Target, lipoprotein SmpA/OmlA domain-containing protein: MLSRCDLIKGAAVALLILSTQGAWAQETKMNLFKIVTIKDEIVVGLSAEELQALGGNDASAVAHALAQKGDLSVWQYNVHRGPNGELQQAPTAKIGLLASASLRVEPYTTPYKIVPHP

Starting nanobody, numbered sequentially along the chain: QVQLVESGGGLVQSGDSLRLSCTASGRSVSNYLLGWYRQAPGKRRELVADIESDGTTYYADSVKGRFTISRDNTKDTVYLQMNSLKPEDTAVYYCNALSRSTGKEYWGKGTQVTVSS

This is the structural model for those sequences.
Amino acid sequence: MLSRCDLIKGAAVALLILSTQGAWAQETKMNLFKIVTIKDEIVVGLSAEELQALGGNDASAVAHALAQKGDLSVWQYNVHRGPNGELQQAPTAKIGLLASASLRVEPYTTPYKIVPHP
Amino acid sequence: QVQLVESGGGLVQSGDSLRLSCTASGRSVSNYLLGWYRQAPGKRRELVADIESDGTTYYADSVKGRFTISRDNTKDTVYLQMNSLKPEDTAVYYCNALSRSTGKEYWGKGTQVTVSS
């Protein structure tokens, strides 16, 4: 128990602190996409890792994966007023996108700070 | 596109109340963040209050307890009830509608509120 606690403090604490170090200096970049349907437009966000899991890095990868799988579970990104009065583009709900011939995926750029999803 | 038309501004005395209205046309704004901003001469435009589609409100500290924002989604209208008005509330009040899903913003042309002492 004591040697395990000391090992955890020496090695595991250094590894557990990785999330607090600037060693991850790159902020997680969220890639935003506009989902255009006949009825509406919404914004969703995916990380680079999530895009790679879909087989690419852009809107085409999202559209292709959606058509191939039939559906995707993604975070919807809405504009939200933060607690200090600033507007942010932030994840609000994890939603199901259903494939449709009329659905288009476009890249999206926001003037607001983007908050990473959980 | 969304067009916003404000009404209800005017000249009142300190301590009076006014109710501003802003009606949207062109498309429904039921899923928009609706708000009121104001700009006094020589000052930057500042947020007064906004209200989300679910009714969640935010107020600037300078108006808390005196102003109340509300919305009627069936009429695509947002209201600002301004009680206990002070000369420092004198400004042009602008309606704002922001699409929460795309970030697109629309502004009204403004309505003048003047509060004399």

All structures were computer models, and every effect on binding was predicted from them rather than measured.

## Mutant 1: R100Q

Arg100, in the binder's CDR3, lay against target Asn78 and made a backbone-to-backbone hydrogen bond with target Val79. Changing it to glutamine greatly improved predicted binding, and R100Q was carried forward. Gln100 left Asn78 but kept the backbone pairing and added a hydrogen bond to the Val79 backbone, while binder Glu52 gained one to the backbone of target Arg81. A neutral amide probably suited this exposed strand edge better than a long, charged side chain.

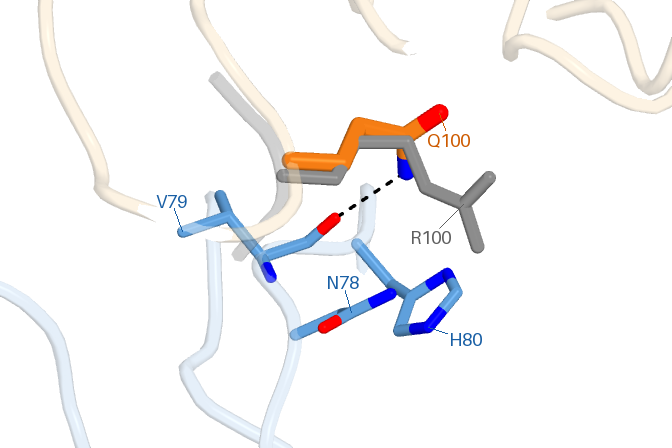
R100Q near target Asn78, Val79 and His80, with the old side chain in gray, the new one in orange and target residues in blue. In every panel, a dashed line is a polar contact in that particular model; the discussion ignores those that don't recur across predictions.

## Mutant 2: G103A

Gly103 of CDR3 only grazed target Val79 and Tyr108. With alanine there, predicted binding was essentially unchanged, and glycine stayed. The added methyl brushed the same residues and target Tyr112, apparently too lightly to matter.

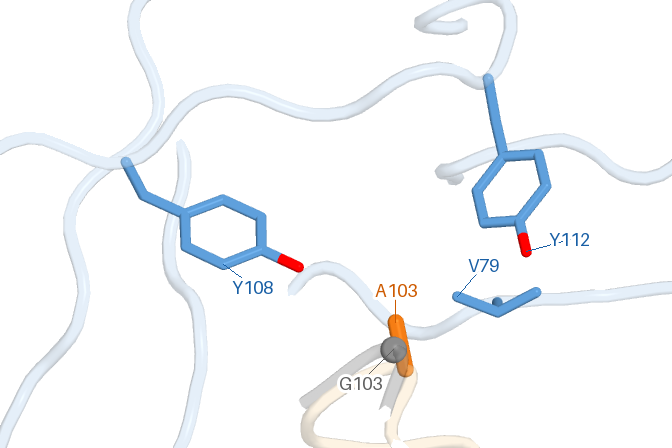
G103A with target Val79, Tyr108 and Tyr112.

## Mutant 3: T102H

Thr102 in CDR3 rested on target Glu41, and its backbone hydrogen-bonded to target Tyr108. The histidine mutant came out level in the prediction and was not kept. His102 still met Glu41 but lost the Tyr108 bond, and binder Leu47 left target Arg81. New hydrogen bonds, from binder Gln100 to target His80 and between the backbones of binder Ser101 and target Val43, may have offset those losses.

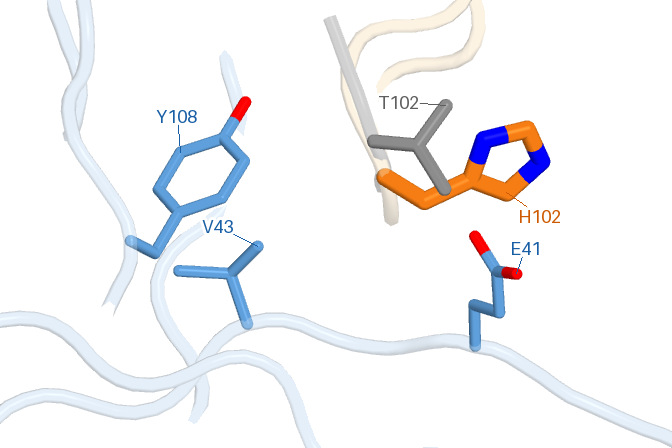
T102H with target Glu41, Val43 and Tyr108.

## Mutant 4: Q100S

Binder Gln100, hydrogen-bonded to the backbone of target Val79, was shortened to serine. This was expected to hurt, so glutamine remained. Ser100 kept the backbone pairing and touched target Asn78, but the additional Val79 bond disappeared, as did binder Thr102's contact with target Glu41. Serine was probably too short to stand in for the amide.

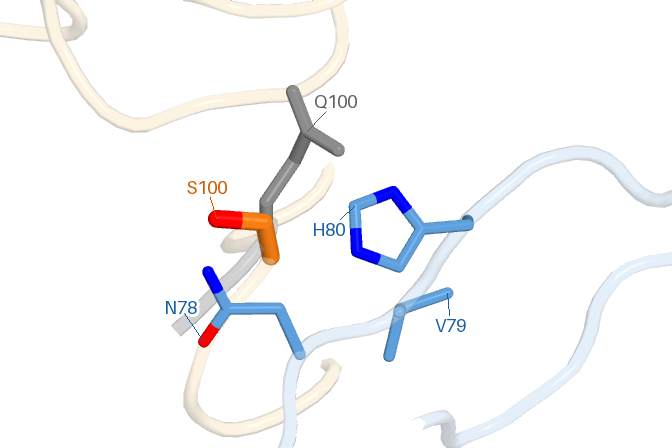
Q100S with target Asn78, Val79 and His80.

## Mutant 5: G103N

Binder Gly103, at the fringe of target Val79 and Tyr108, became asparagine. The prediction hardly moved, and the mutation was dropped. Asn103 leaned on Tyr108 and hydrogen-bonded to it and to target Gln89, while binder Gln100 reached target His80. However, binder Thr102 lost its own bond to Tyr108, so the new contacts may have been partly a trade.

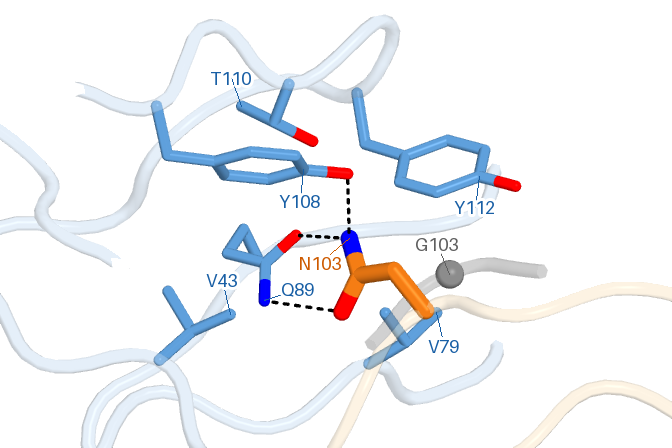
G103N amid target Val79, Gln89, Tyr108 and Tyr112.

## Mutant 6: L98F

Leu98 of CDR3 made a hydrophobic contact with target Val79. Phenylalanine in its place gave a far poorer predicted binder, and leucine was retained. The ring actually touched more of the target, reaching Leu87 and Tyr112 as well as Val79. That did not explain the loss, though a rigid aromatic group may have fitted only with strain.

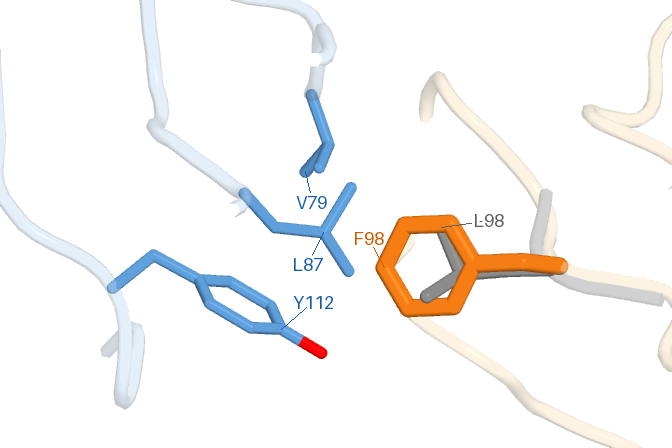
L98F with target Val79, Leu87 and Tyr112.

## Mutant 7: S99N and T102I

In CDR3, Ser99 had only a glancing contact with target Val79, while Thr102 met target Glu41 and bonded to target Tyr108 through its backbone. With asparagine and isoleucine in their respective places, the mutant came out ahead and became the best design so far in the prediction.

Asn99 made no lasting target contact. Ile102 kept the threonine's interactions and extended onto target Ile42 and Val43. Binder Ser101 paired with the Val43 backbone, although binder Glu52 lost its bond to target Arg81. Better nonpolar coverage of the Glu41–Val43 strand was a plausible cause, but neither mutation was tried alone.

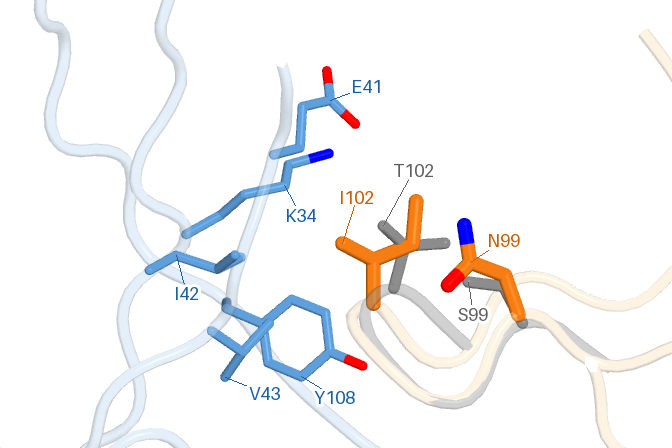
S99N and T102I with target Glu41, Ile42, Val43 and Tyr108.

## Mutant 8: G103A

Binder Gly103, still just skimming target Val79 and Tyr108, was again changed to alanine, now alongside Asn99 and Ile102. Predicted binding was reduced, and glycine was kept. Ala103 settled against target Tyr112, but binder Ile102 came away from target Ile42 and Val43, and binder Ser101 lost its pairing with Val43. The methyl tolerated earlier seemed to disturb the loop's newer arrangement.

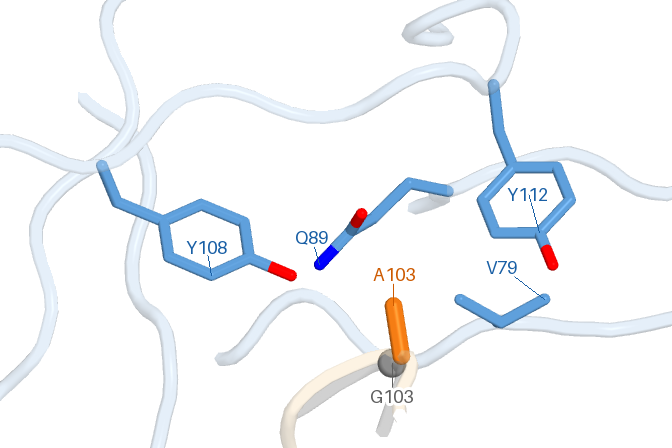
G103A with target Val79, Gln89, Tyr108 and Tyr112.

## Mutant 9: Y58T

Tyr58 in CDR2 lay against target Arg81 and Gly85. The threonine mutant fell behind in the prediction and was set aside. Thr58 scarcely reached Arg81, and the binder's framework residues Tyr37 and Leu47 also lost their respective hydrogen bond and packing with that arginine. The ring had probably helped hold Arg81 among its partners.

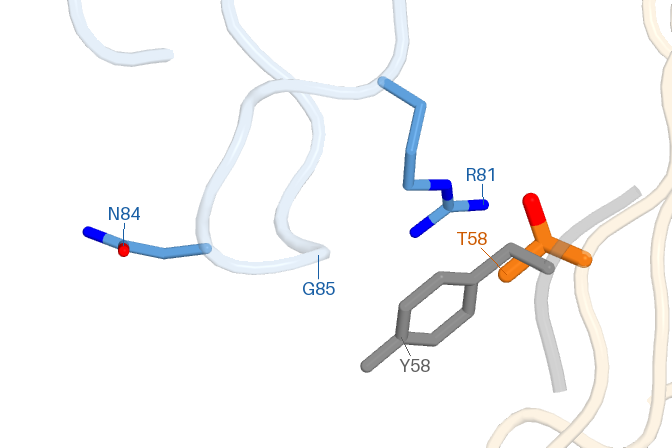
Y58T with target Arg81, Asn84 and Gly85.

## Mutant 10: D50N

Asp50 of CDR2 formed a salt bridge with target Arg81. Swapping it for asparagine sharply reduced predicted binding, so aspartate stayed. Asn50 had almost no contact with the arginine. Because the two side chains are nearly the same size, the loss pointed to the negative charge.

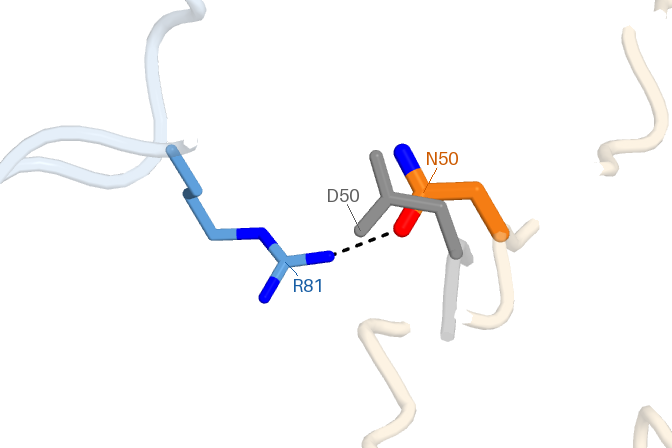
D50N beside target Arg81.

## Mutant 11: L98I

Binder Leu98, resting on target Val79, was replaced by its isomer isoleucine. The result was a better predicted binder, and L98I joined the best design so far. Ile98 still sat on Val79, while binder Glu52 came against target His80 and regained its hydrogen bond to the Arg81 backbone. Isoleucine branches close to the backbone and favors extended conformations, which may have steadied the base of CDR3 without adding bulk.

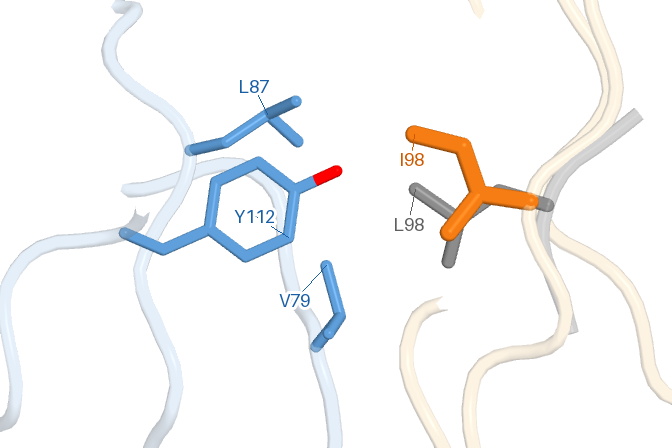
L98I with target Val79, Leu87 and Tyr112.

## Mutant 12: E105D

Glu105 in CDR3 made only faint contact with target Tyr112. Shortening it to aspartate left predicted binding about where it was, and the mutation was not adopted. Asp105 had no persistent target partner, while binder Ile98 picked up target Leu87. Position 105 seemed peripheral.

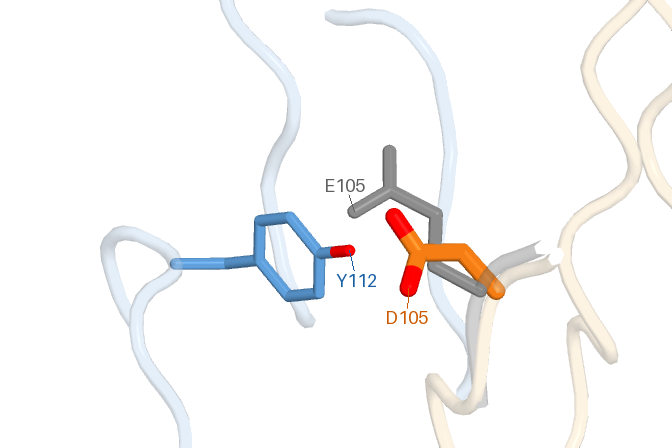
E105D near target Tyr112.

## Mutant 13: E52L and Y58F

In CDR2, Glu52 lay against target His80 and hydrogen-bonded to it and to the Arg81 backbone, while Tyr58 covered target Arg81 and Gly85. Changing them to leucine and phenylalanine put the mutant far behind in the prediction, and neither was kept.

Phe58 preserved the ring's contacts, whereas Leu52 merely leaned on Arg81. Binder Tyr37 and Leu47 lost Arg81 and binder Ile98 lost target Val79, though binder Leu33 gained target Leu87. Losing the glutamate's hydrogen bonds was a likely cause, but this mutant alone could not separate the two mutations.

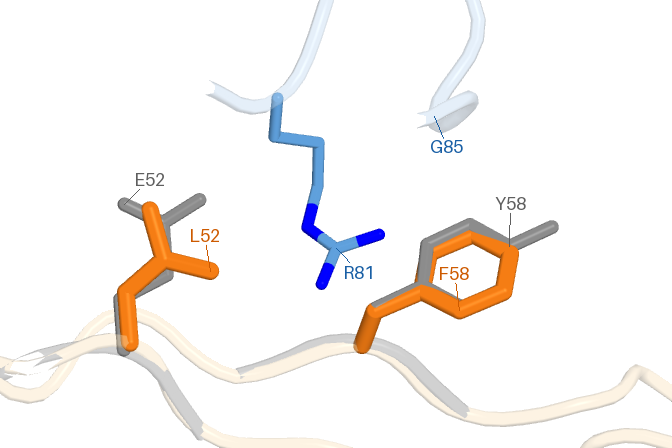
E52L and Y58F with target Arg81 and Gly85, the old binder overlaid on the new pose.

## Mutant 14: L33R

Leu33 of CDR1 sat just within reach of target Leu87. Arginine there was expected to hurt binding and was not carried forward. Arg33 made closer contact with Leu87, and binder Gln100 bonded to target His80. However, binder Tyr37 and Leu47 let go of target Arg81, and binder Tyr58 left target Gly85. The added length or positive charge may have unsettled the Arg81 site.

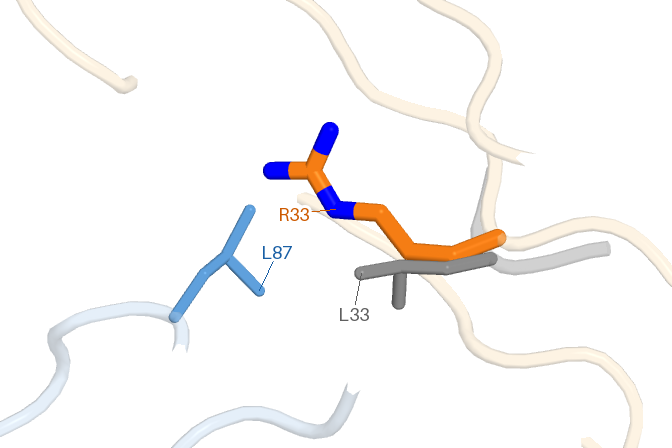
L33R beside target Leu87.

## Mutant 15: I98W

Binder Ile98, in contact with target Val79, was enlarged to tryptophan. This was a much poorer predicted binder, and isoleucine remained. The complex could not be modelled with confidence, so no new contacts could be assigned. Together with L98F, the result suggested that aromatic bulk did not suit this position.

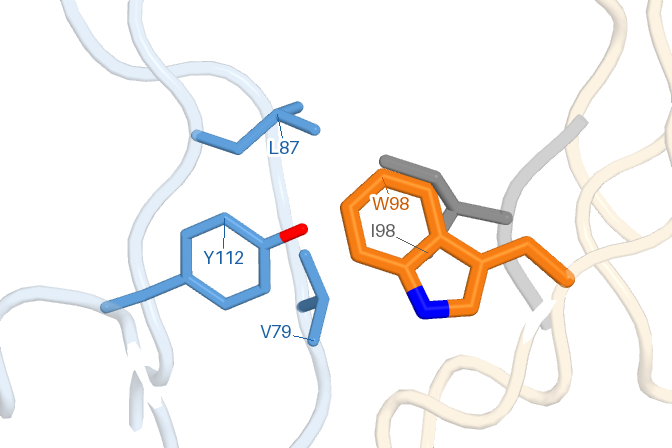
I98W with target Val79, Leu87 and Tyr112.

## Mutant 16: E52K

Binder Glu52, hydrogen-bonded to target His80 and the Arg81 backbone, had its charge reversed with lysine. Predicted binding declined, and glutamate was retained. Lys52 made neither bond and only brushed His80. Like leucine, lysine cannot accept hydrogen bonds through its side chain, which probably mattered here.

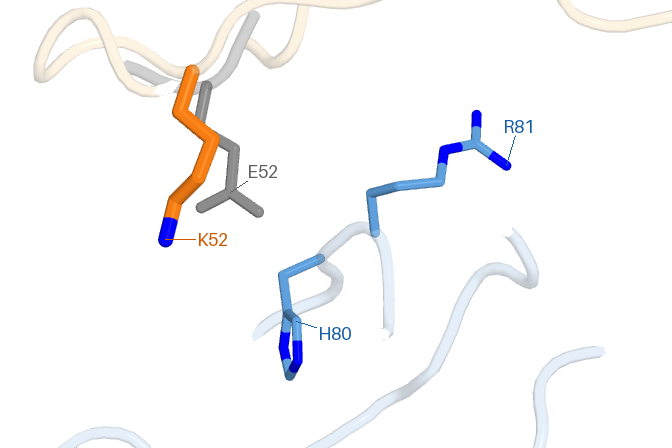
E52K with target His80 and Arg81.

## Mutant 17: Y58F

Binder Tyr58, lying on target Arg81 and Gly85, was changed to phenylalanine on its own. The prediction showed no real difference, and tyrosine stayed. Phe58 made the same contacts, so the ring appeared to matter more than the hydroxyl. This also implicated E52L, alone or in combination, in the large predicted loss of mutant 13.

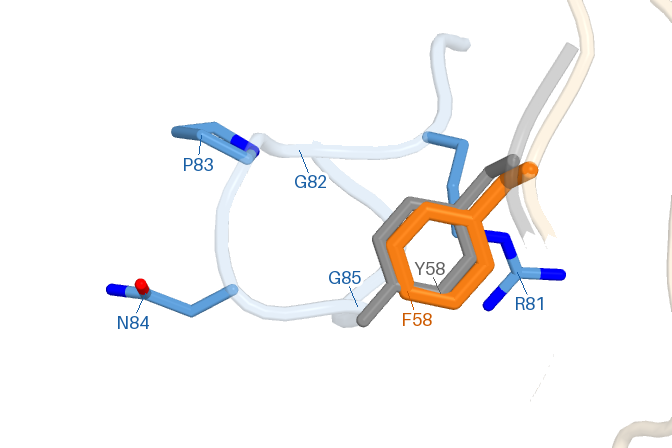
Y58F alongside the target segment from Arg81 to Gly85.

## Final design

Mutant 11 was the best overall, carrying L98I, S99N, R100Q and T102I. It was a far better predicted binder than the starting nanobody, and its interface was modelled with confidence.

Final sequence: QVQLVESGGGLVQSGDSLRLSCTASGRSVSNYLLGWYRQAPGKRRELVADIESDGTTYYADSVKGRFTISRDNTKDTVYLQMNSLKPEDTAVYYCNAINQSIGKEYWGKGTQVTVSS

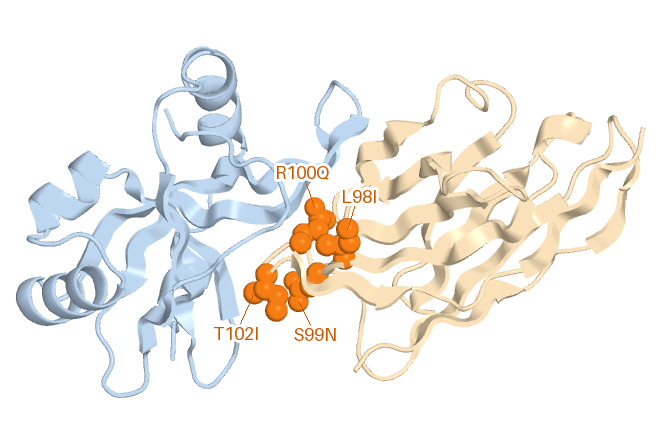
The final complex, with the target in pale blue, the binder in pale orange and side chains that differ from the start as orange spheres.

## What this target wants

The predictions favored a binder that surrounded target Arg81. That meant a negative charge at binder position 50, an aromatic ring at 58, and a hydrogen-bond acceptor such as glutamate at 52, which also engaged target His80. Framework Tyr37 and Leu47 completed the site, though neither was mutated.

In CDR3, they favored a branched aliphatic residue at 98, preferably isoleucine, against target Val79, and glutamine at 100 to bond with that residue's backbone. Isoleucine at 102, introduced together with Asn99, covered target Glu41 and Ile42 while its backbone bonded to target Tyr108. Glycine was the safest choice at 103, and either acidic residue served at 105.

The predictions argued against aromatics at binder position 98, arginine or serine at 100, neutralizing Asp50, removing the ring at 58, leucine or lysine at 52, and arginine at 33. Extra contacts at a mutated position did not by themselves improve predicted binding, especially when existing ones were lost elsewhere.